The target is phosphohistidine phosphatase from Stappia sp.

Target sequence: MQDATRRLWLDPAGSCAAGRDAHRSWRSQMLRLLVLRHAKSDWTSGASRDFDRPLNARGRKAAPLVGAHMATHGLTPDKVLCSPALRTRQTLELVLPHLPPPAETDMPQALYDDGDLGYLDILQTQGGDARCLMVVGHNPACQDTVLELAGQSERGLLDAVMRKYPTATLAVLDLAVGDWRDVRPGCARLAALAQPRHLPAPDRLSALPDSV

Starting binder: SAEAARRERRRRVGEVIAKLRELIALAQRVVAGSEGAPDEDKAERQALLEKLQRRLAANEREYRELG

Folding the sequences together gives this model.
Amino acid sequence: MQDATRRLWLDPAGSCAAGRDAHRSWRSQMLRLLVLRHAKSDWTSGASRDFDRPLNARGRKAAPLVGAHMATHGLTPDKVLCSPALRTRQTLELVLPHLPPPAETDMPQALYDDGDLGYLDILQTQGGDARCLMVVGHNPACQDTVLELAGQSERGLLDAVMRKYPTATLAVLDLAVGDWRDVRPGCARLAALAQPRHLPAPDRLSALPDSV
Amino acid sequence: SAEAARRERRRRVGEVIAKLRELIALAQRVVAGSEGAPDEDKAERQALLEKLQRRLAANEREYRELG
Repeated sequence: MQDATRRLWLDPAGSCAAGRDAHRSWRSQMLRLLVLRHAKSDWTSGASRDFDRPLNARGRKAAPLVGAHMATHGLTPDKVLCSPALRTRQTLELVLPHLPPPAETDMPQALYDDGDLGYLDILQTQGGDARCLMVVGHNPACQDTVLELAGQSERGLLDAVMRKYPTATLAVLDLAVGDWRDVRPGCARLAALAQPRHLPAPDRLSALPDSV
Repeated sequence: SAEAARRERRRRVGEVIAKLRELIALAQRVVAGSEGAPDEDKAERQALLEKLQRRLAANEREYRELG
């Protein structure tokens, strides 16, 4: 895991690892998808509906770590599709302060309502002109989306996704298409996977927000 | 043409079938390796395997119908 993770993190601009003028070709024929499962929540908050369940204390600690990780590795979405549930919105609120603001953030109800089909349809219909799209969603749809799209994978990452997709997990997929409407099963390489238990604690010397 | 579209759809379904078989093989290995895992994790892995198997069967039927 460490060698694969280190290799992935050291080459963010060359997600295909070509090492030549592929960067110009890549921009015309490749998109990036970030799949973030909301951070941990529970029912002890007194919420009466699942939609209104907030993050718990563990989730509120984990979400900023994901944001810091994204900042460190240049994982900066220019568009976000976030489920309108409270726990996904709160996750996004704790991640975004670490990043340049995305040009567009939408909250399609379908990210909450879609059960067993994953997010392929919403990616195709609402990805728009994004070059790096983040979805903040729920399981099983997050896990299903990553498994369905990954036709290639860095060593061990697809196995890890098959085993478990915990809350606050972030997957990075490089899609070999130039348009979200062309997204198909197997069109992506699973380039990175970040789980909260493997993220370092925020560096106290960095300029991280102090409110989390 | 309609015939070309049908042929392309069949090709795409065939690619989905190949992907599903790969995922099912992986899911079977993951389930087989889960003896020490929490019961909730075992159940989720088994449910995922069964979901993938249902999707494979549906795609295999569609592939035959497009043939």

Every structure and outcome here comes from computation, and no affinity has been measured.

## Mutant 1: L26V and K51N

Binder L26 rests against target L158, D159 and M162, while binder K51 forms a salt bridge with target D144. With both swapped, computed binding goes down sharply. V26 no longer reaches L158 and N51 finds no steady partner, although binder R29 picks up target D159. Lost packing, the lost charge pair or both could be responsible.

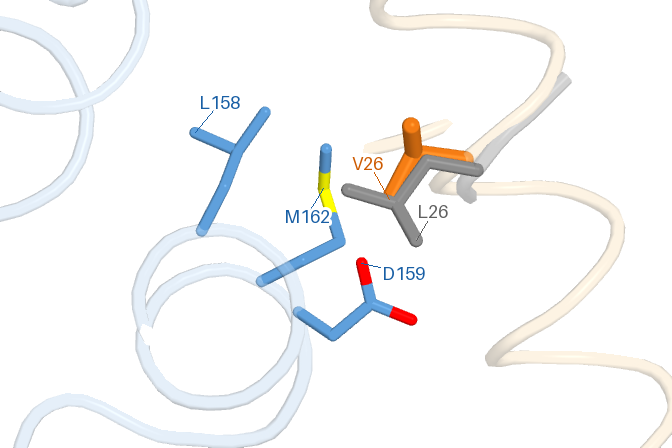
L26V beside target L158, D159 and M162, with the old side chain gray, the new one orange and target residues blue. The close-ups each come from a single predicted structure, whose polar contacts are dashed; the text goes by what most predictions agree on, which may be fewer bonds.

## Mutant 2: R12W and A27R

Binder R12 sits near a like charge, target R184, and binder A27 touches target M162. This pair of swaps is predicted to bind far worse. The mutant has no reliable placement on the target, so there are no contacts to tell us which bulky newcomer is at fault.

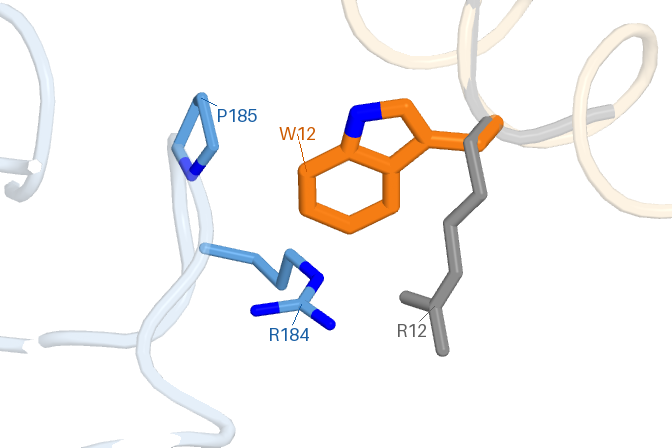
R12W, overlaid on the parent's pose, with target R184 and P185.

## Mutant 3: L26Q and R29E

Binder L26 again starts against target L158, D159 and M162, and binder R29 has no lasting contact. The modelled interface improves, and this mutant becomes the parent.

Q26 keeps only M162, and E29 stays unpaired, but the binder shifts. Its E44 now forms a salt bridge with target R37, its L23 meets target E148, and its L48 meets target P140. Meanwhile, binder L23 and A27 leave M162, and binder D41 loosens from target K164. The gain may come from this new seating, though neither swap can be credited alone.

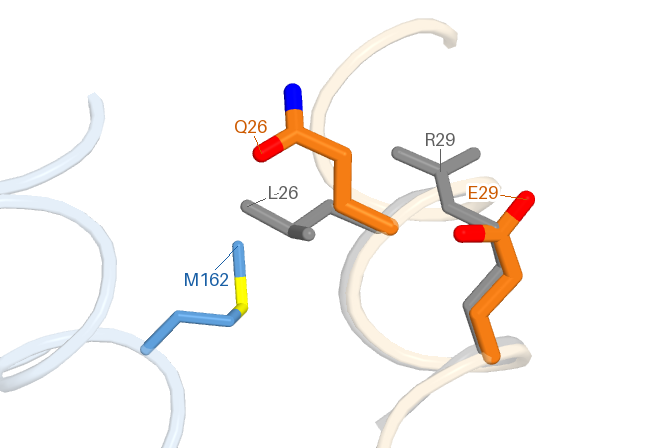
L26Q and R29E with target M162, the old binder overlaid on the new pose.

## Mutant 4: V16I and D41R

Binder V16 lies against target P185, and binder D41 only grazes target K164. The predicted effect is strongly negative, and the binder finds no dependable pose. Isoleucine might crowd the proline, or arginine might repel the lysine, but the two cannot be separated here.

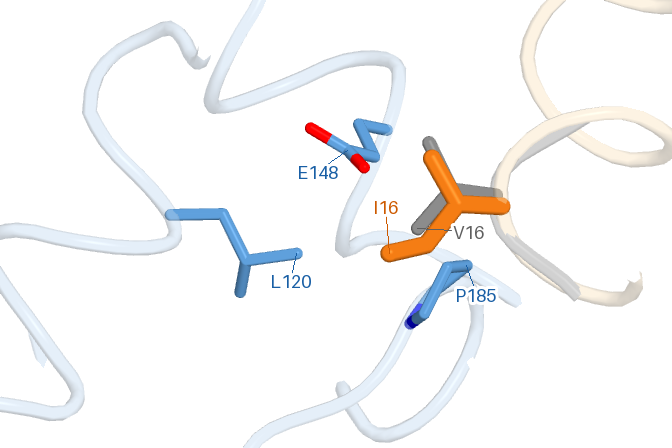
V16I, overlaid on the parent's pose, with target L120, E148 and P185.

## Mutant 5: K51P

In this parent, binder K51 pairs with target D114 and lies across P140, A141 and D144. Predicted binding is greatly reduced. P51 makes no steady contact, and the binder docks differently. Proline removes a well-connected side chain and probably disrupts the second helix too, since it lacks the backbone NH that a helix uses for hydrogen bonding.

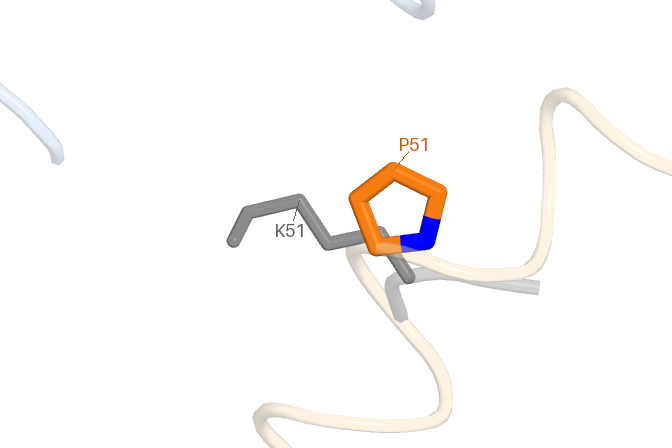
K51P, with the old binder overlaid on the new pose.

## Mutant 6: E44P and R55K

Binder E44 forms a salt bridge with target R37, and binder R55 does the same with target D144 and E148. The modelled interface deteriorates badly, leaving no trustworthy pose. A proline within the helix is the obvious suspect, but lysine may also be less able than arginine to span neighboring acids.

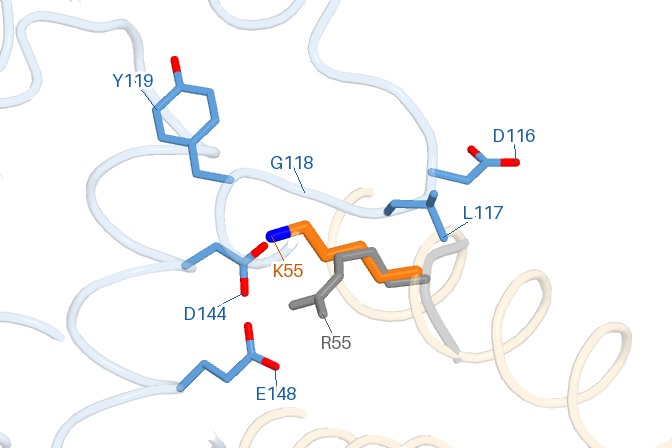
R55K, overlaid on the parent's pose, with target D116, L117, G118, Y119, D144 and E148.

## Mutant 7: E15R

Binder E15 makes a salt bridge with target R184. When its charge is reversed, computed binding goes down steeply. The binder adopts another pose, where R15 just brushes target L117. Repulsion from R184 is a plausible cause.

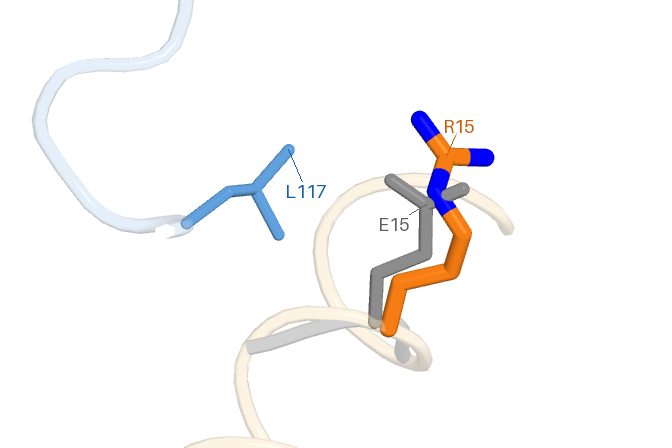
E15R with target L117, the old binder overlaid on the new pose.

## Mutant 8: L52I

Binder L52 is in light contact with target D144. Its isomer is predicted to bind much worse. I52 has no steady contact, and the binder's links from L23 to target E148, E44 to target R37 and L48 to target P140 disappear, despite new bonds from binder K19 and K51. Isoleucine branches right next to the backbone, which may disturb how the helix sits.

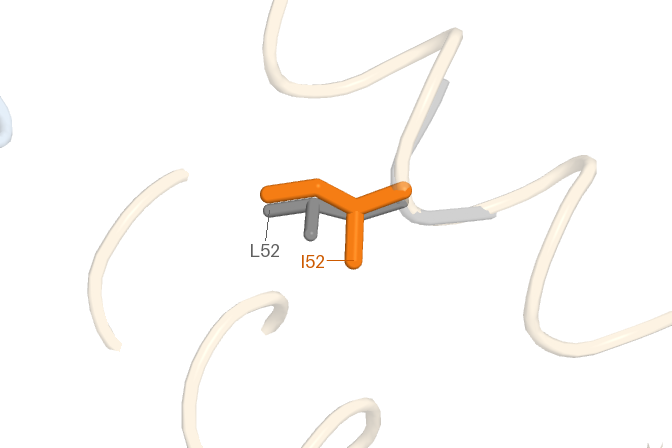
L52I, with the old binder overlaid on the new pose.

## Mutant 9: A18R

Binder A18, on the first helix, has no regular partner on the target. The predicted effect of arginine here is large and negative. R18 finds no partner either, yet the same links to target E148, R37 and P140 go, while binder D41 pairs with target K164. The local contacts do not explain this result.

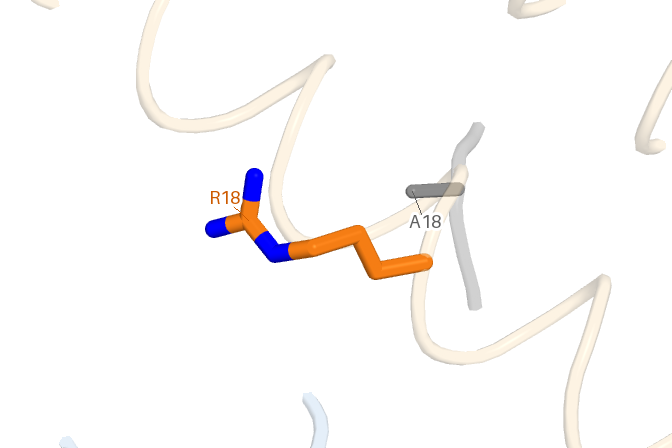
A close-up of A18R on the binder.

## Mutant 10: Q26V

Binder Q26 leans on target M162. With valine, the modelled interface deteriorates severely. V26 still touches M162, but the binder shifts, regaining contact from its A27 to M162 and again losing those links to target E148, R37 and P140. Both mutants carrying V26 fare poorly, perhaps because valine's branched shape suits a helix less well than leucine or glutamine.

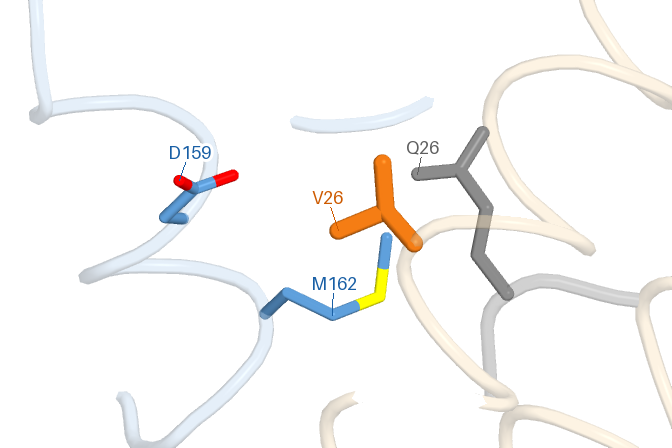
Q26V beside target D159 and M162.

## Mutant 11: R9G

Binder R9 only skims target D121. Predicted binding is heavily reduced by the swap. G9 touches nothing steadily, and the pose slips, separating binder V16, L23 and E44 from target P185, E148 and R37, respectively. Glycine may loosen the first helix, besides removing a positive charge near an acid.

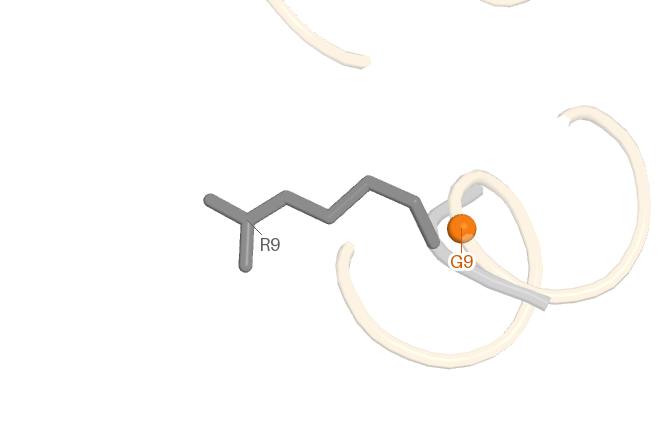
R9G, with the old binder overlaid on the new pose.

## Mutant 12: K19R

Binder K19 lies against target E148 and P185 and hydrogen-bonds to the backbone of A150. Predicted binding is essentially unchanged, so the parent stays. R19 keeps those contacts and adds hydrogen bonds to the target backbone at L147 and E148. Either long, basic side chain seems adequate, and extra bonds in a model need not bring a gain.

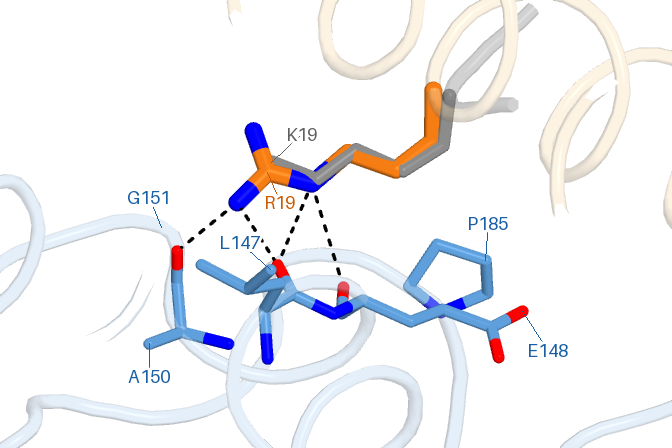
K19R among target L147, E148, A150, G151 and P185.

## Mutant 13: K51Y

Binder K51 pairs with target D114 and stretches over P140, A141 and D144. With tyrosine, computed binding goes up, making this the new parent.

Y51 gives up the salt bridge, keeps the packing and hydrogen-bonds to the backbone of target G118. Elsewhere, binder R9 pairs with target D121, and binder R55 settles against target D116 and L117. A flat ring probably covers the proline and alanine well, while its hydroxyl reaches the loop beside them.

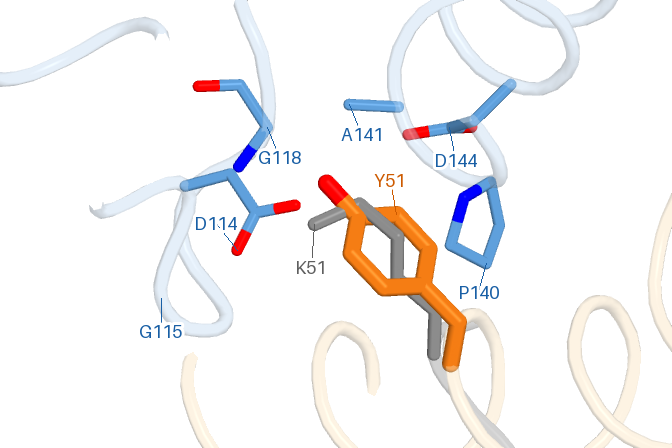
K51Y among target D114, G115, G118, P140, A141 and D144.

## Mutant 14: L23M and R45D

Binder L23 sits against target L147 and E148. Binder R45 lies along target R163 and hydrogen-bonds to its backbone, despite their matching charges. The mutant is predicted to bind worse. M23 keeps leucine's contacts and adds target D144, but D45 hardly reaches R163. Losing the backbone bond may outweigh any benefit from opposite charges, though the methionine could also contribute.

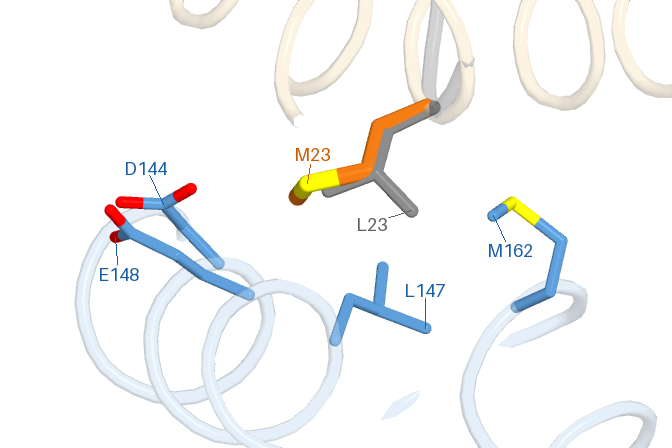
L23M beside target D144, L147, E148 and M162.

## Mutant 15: E40Y

Binder E40 forms a salt bridge with the target's own K40. The predicted effect is about neutral, and the swap is not kept. Y40 has no steady contact, which suggests that this charge pair contributes little.

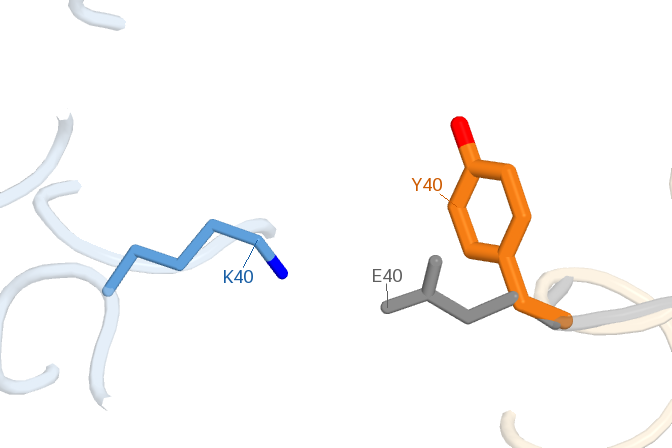
Binder swap E40Y beside target K40.

## Mutant 16: Q26A

Binder Q26 still rests on target M162. With alanine, computed binding stays about level, and the parent is retained. A26 also touches M162, so glutamine's amide appears dispensable. Alanine is comfortable in helices, which fits the idea that valine's trouble here is its branching.

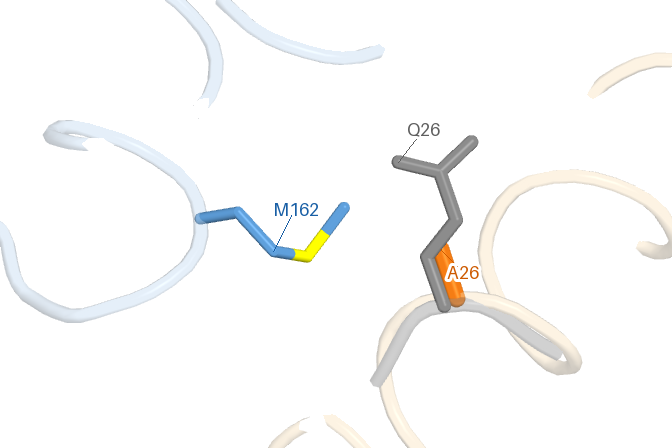
Q26A beside target M162.

## Mutant 17: E44L

Binder E44 holds its salt bridge to target R37. With leucine, predicted binding is drastically reduced. The binder takes a different pose, with L44 against target L158. Unlike the pair made by binder E40, this one seems to set the binder's position, and a new hydrophobic contact does not make up for it.

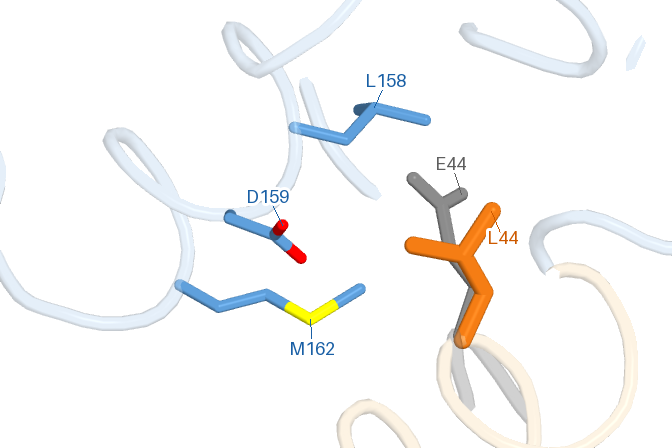
E44L with target L158, D159 and M162, the old binder overlaid on the new pose.

## Mutant 18: E15S

In the current parent, binder E15 only brushes target R184 and P185. The modelled interface is about as good with serine, and the swap is not carried forward. S15 grazes P185, and binder Y51 adds contact with target G115. An acid seems optional here, so arginine's earlier cost may owe more to its charge or bulk, although that was in a different parent.

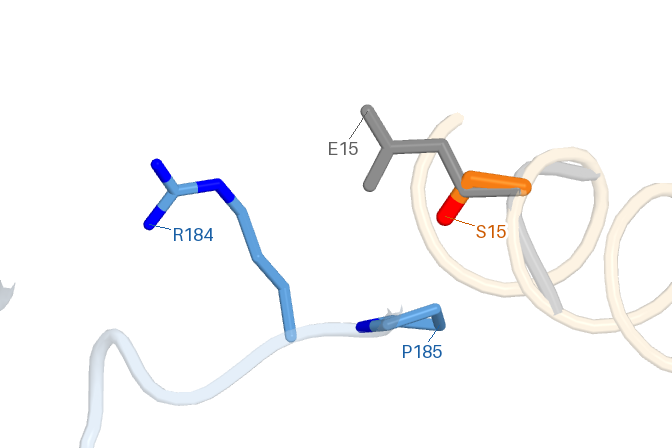
E15S beside target R184 and P185.

## What this target wants

The best design overall is mutant 13, which carries L26Q, R29E and K51Y. It has a confidently modelled interface and is predicted to bind far better than the starting binder.

Final binder: SAEAARRERRRRVGEVIAKLRELIAQAQEVVAGSEGAPDEDKAERQALLEYLQRRLAANEREYRELG

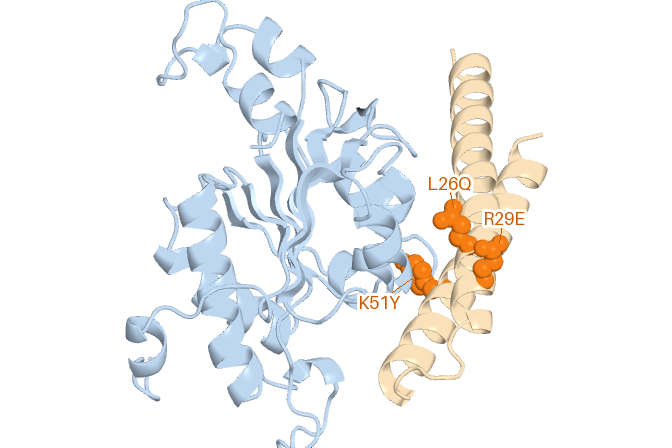
The final complex, with the target pale blue, the binder pale orange and side chains that differ from the start as orange spheres.

On the binder's second helix, the predictions favor an acid at 44 facing target R37, and tyrosine at 51 covering target P140, A141 and D144 while bonding to the G118 backbone. Around these, the binder's L48 and L52 meet target D144, and its arginines at 45, 54 and 55 engage the target's R163 backbone, D116, and D144 with E148, respectively.

On the first helix, the model pairs binder R9 and R12 with target D121 and D182, and places binder V16 on target P185 and binder L23 on target L147 and E148. Position 19 accepts lysine or arginine for bonding to the target backbone, and position 26 accepts glutamine or alanine against target M162. Serine at 15 and tyrosine at 40 are tolerated.

The predictions argue against proline or glycine at the helical sites tried, valine at 26, isoleucine at 52, leucine at 44, and arginine at 15 or 18. Above all, they favor preserving how both helices sit on the target, which even residues with little direct contact can upset.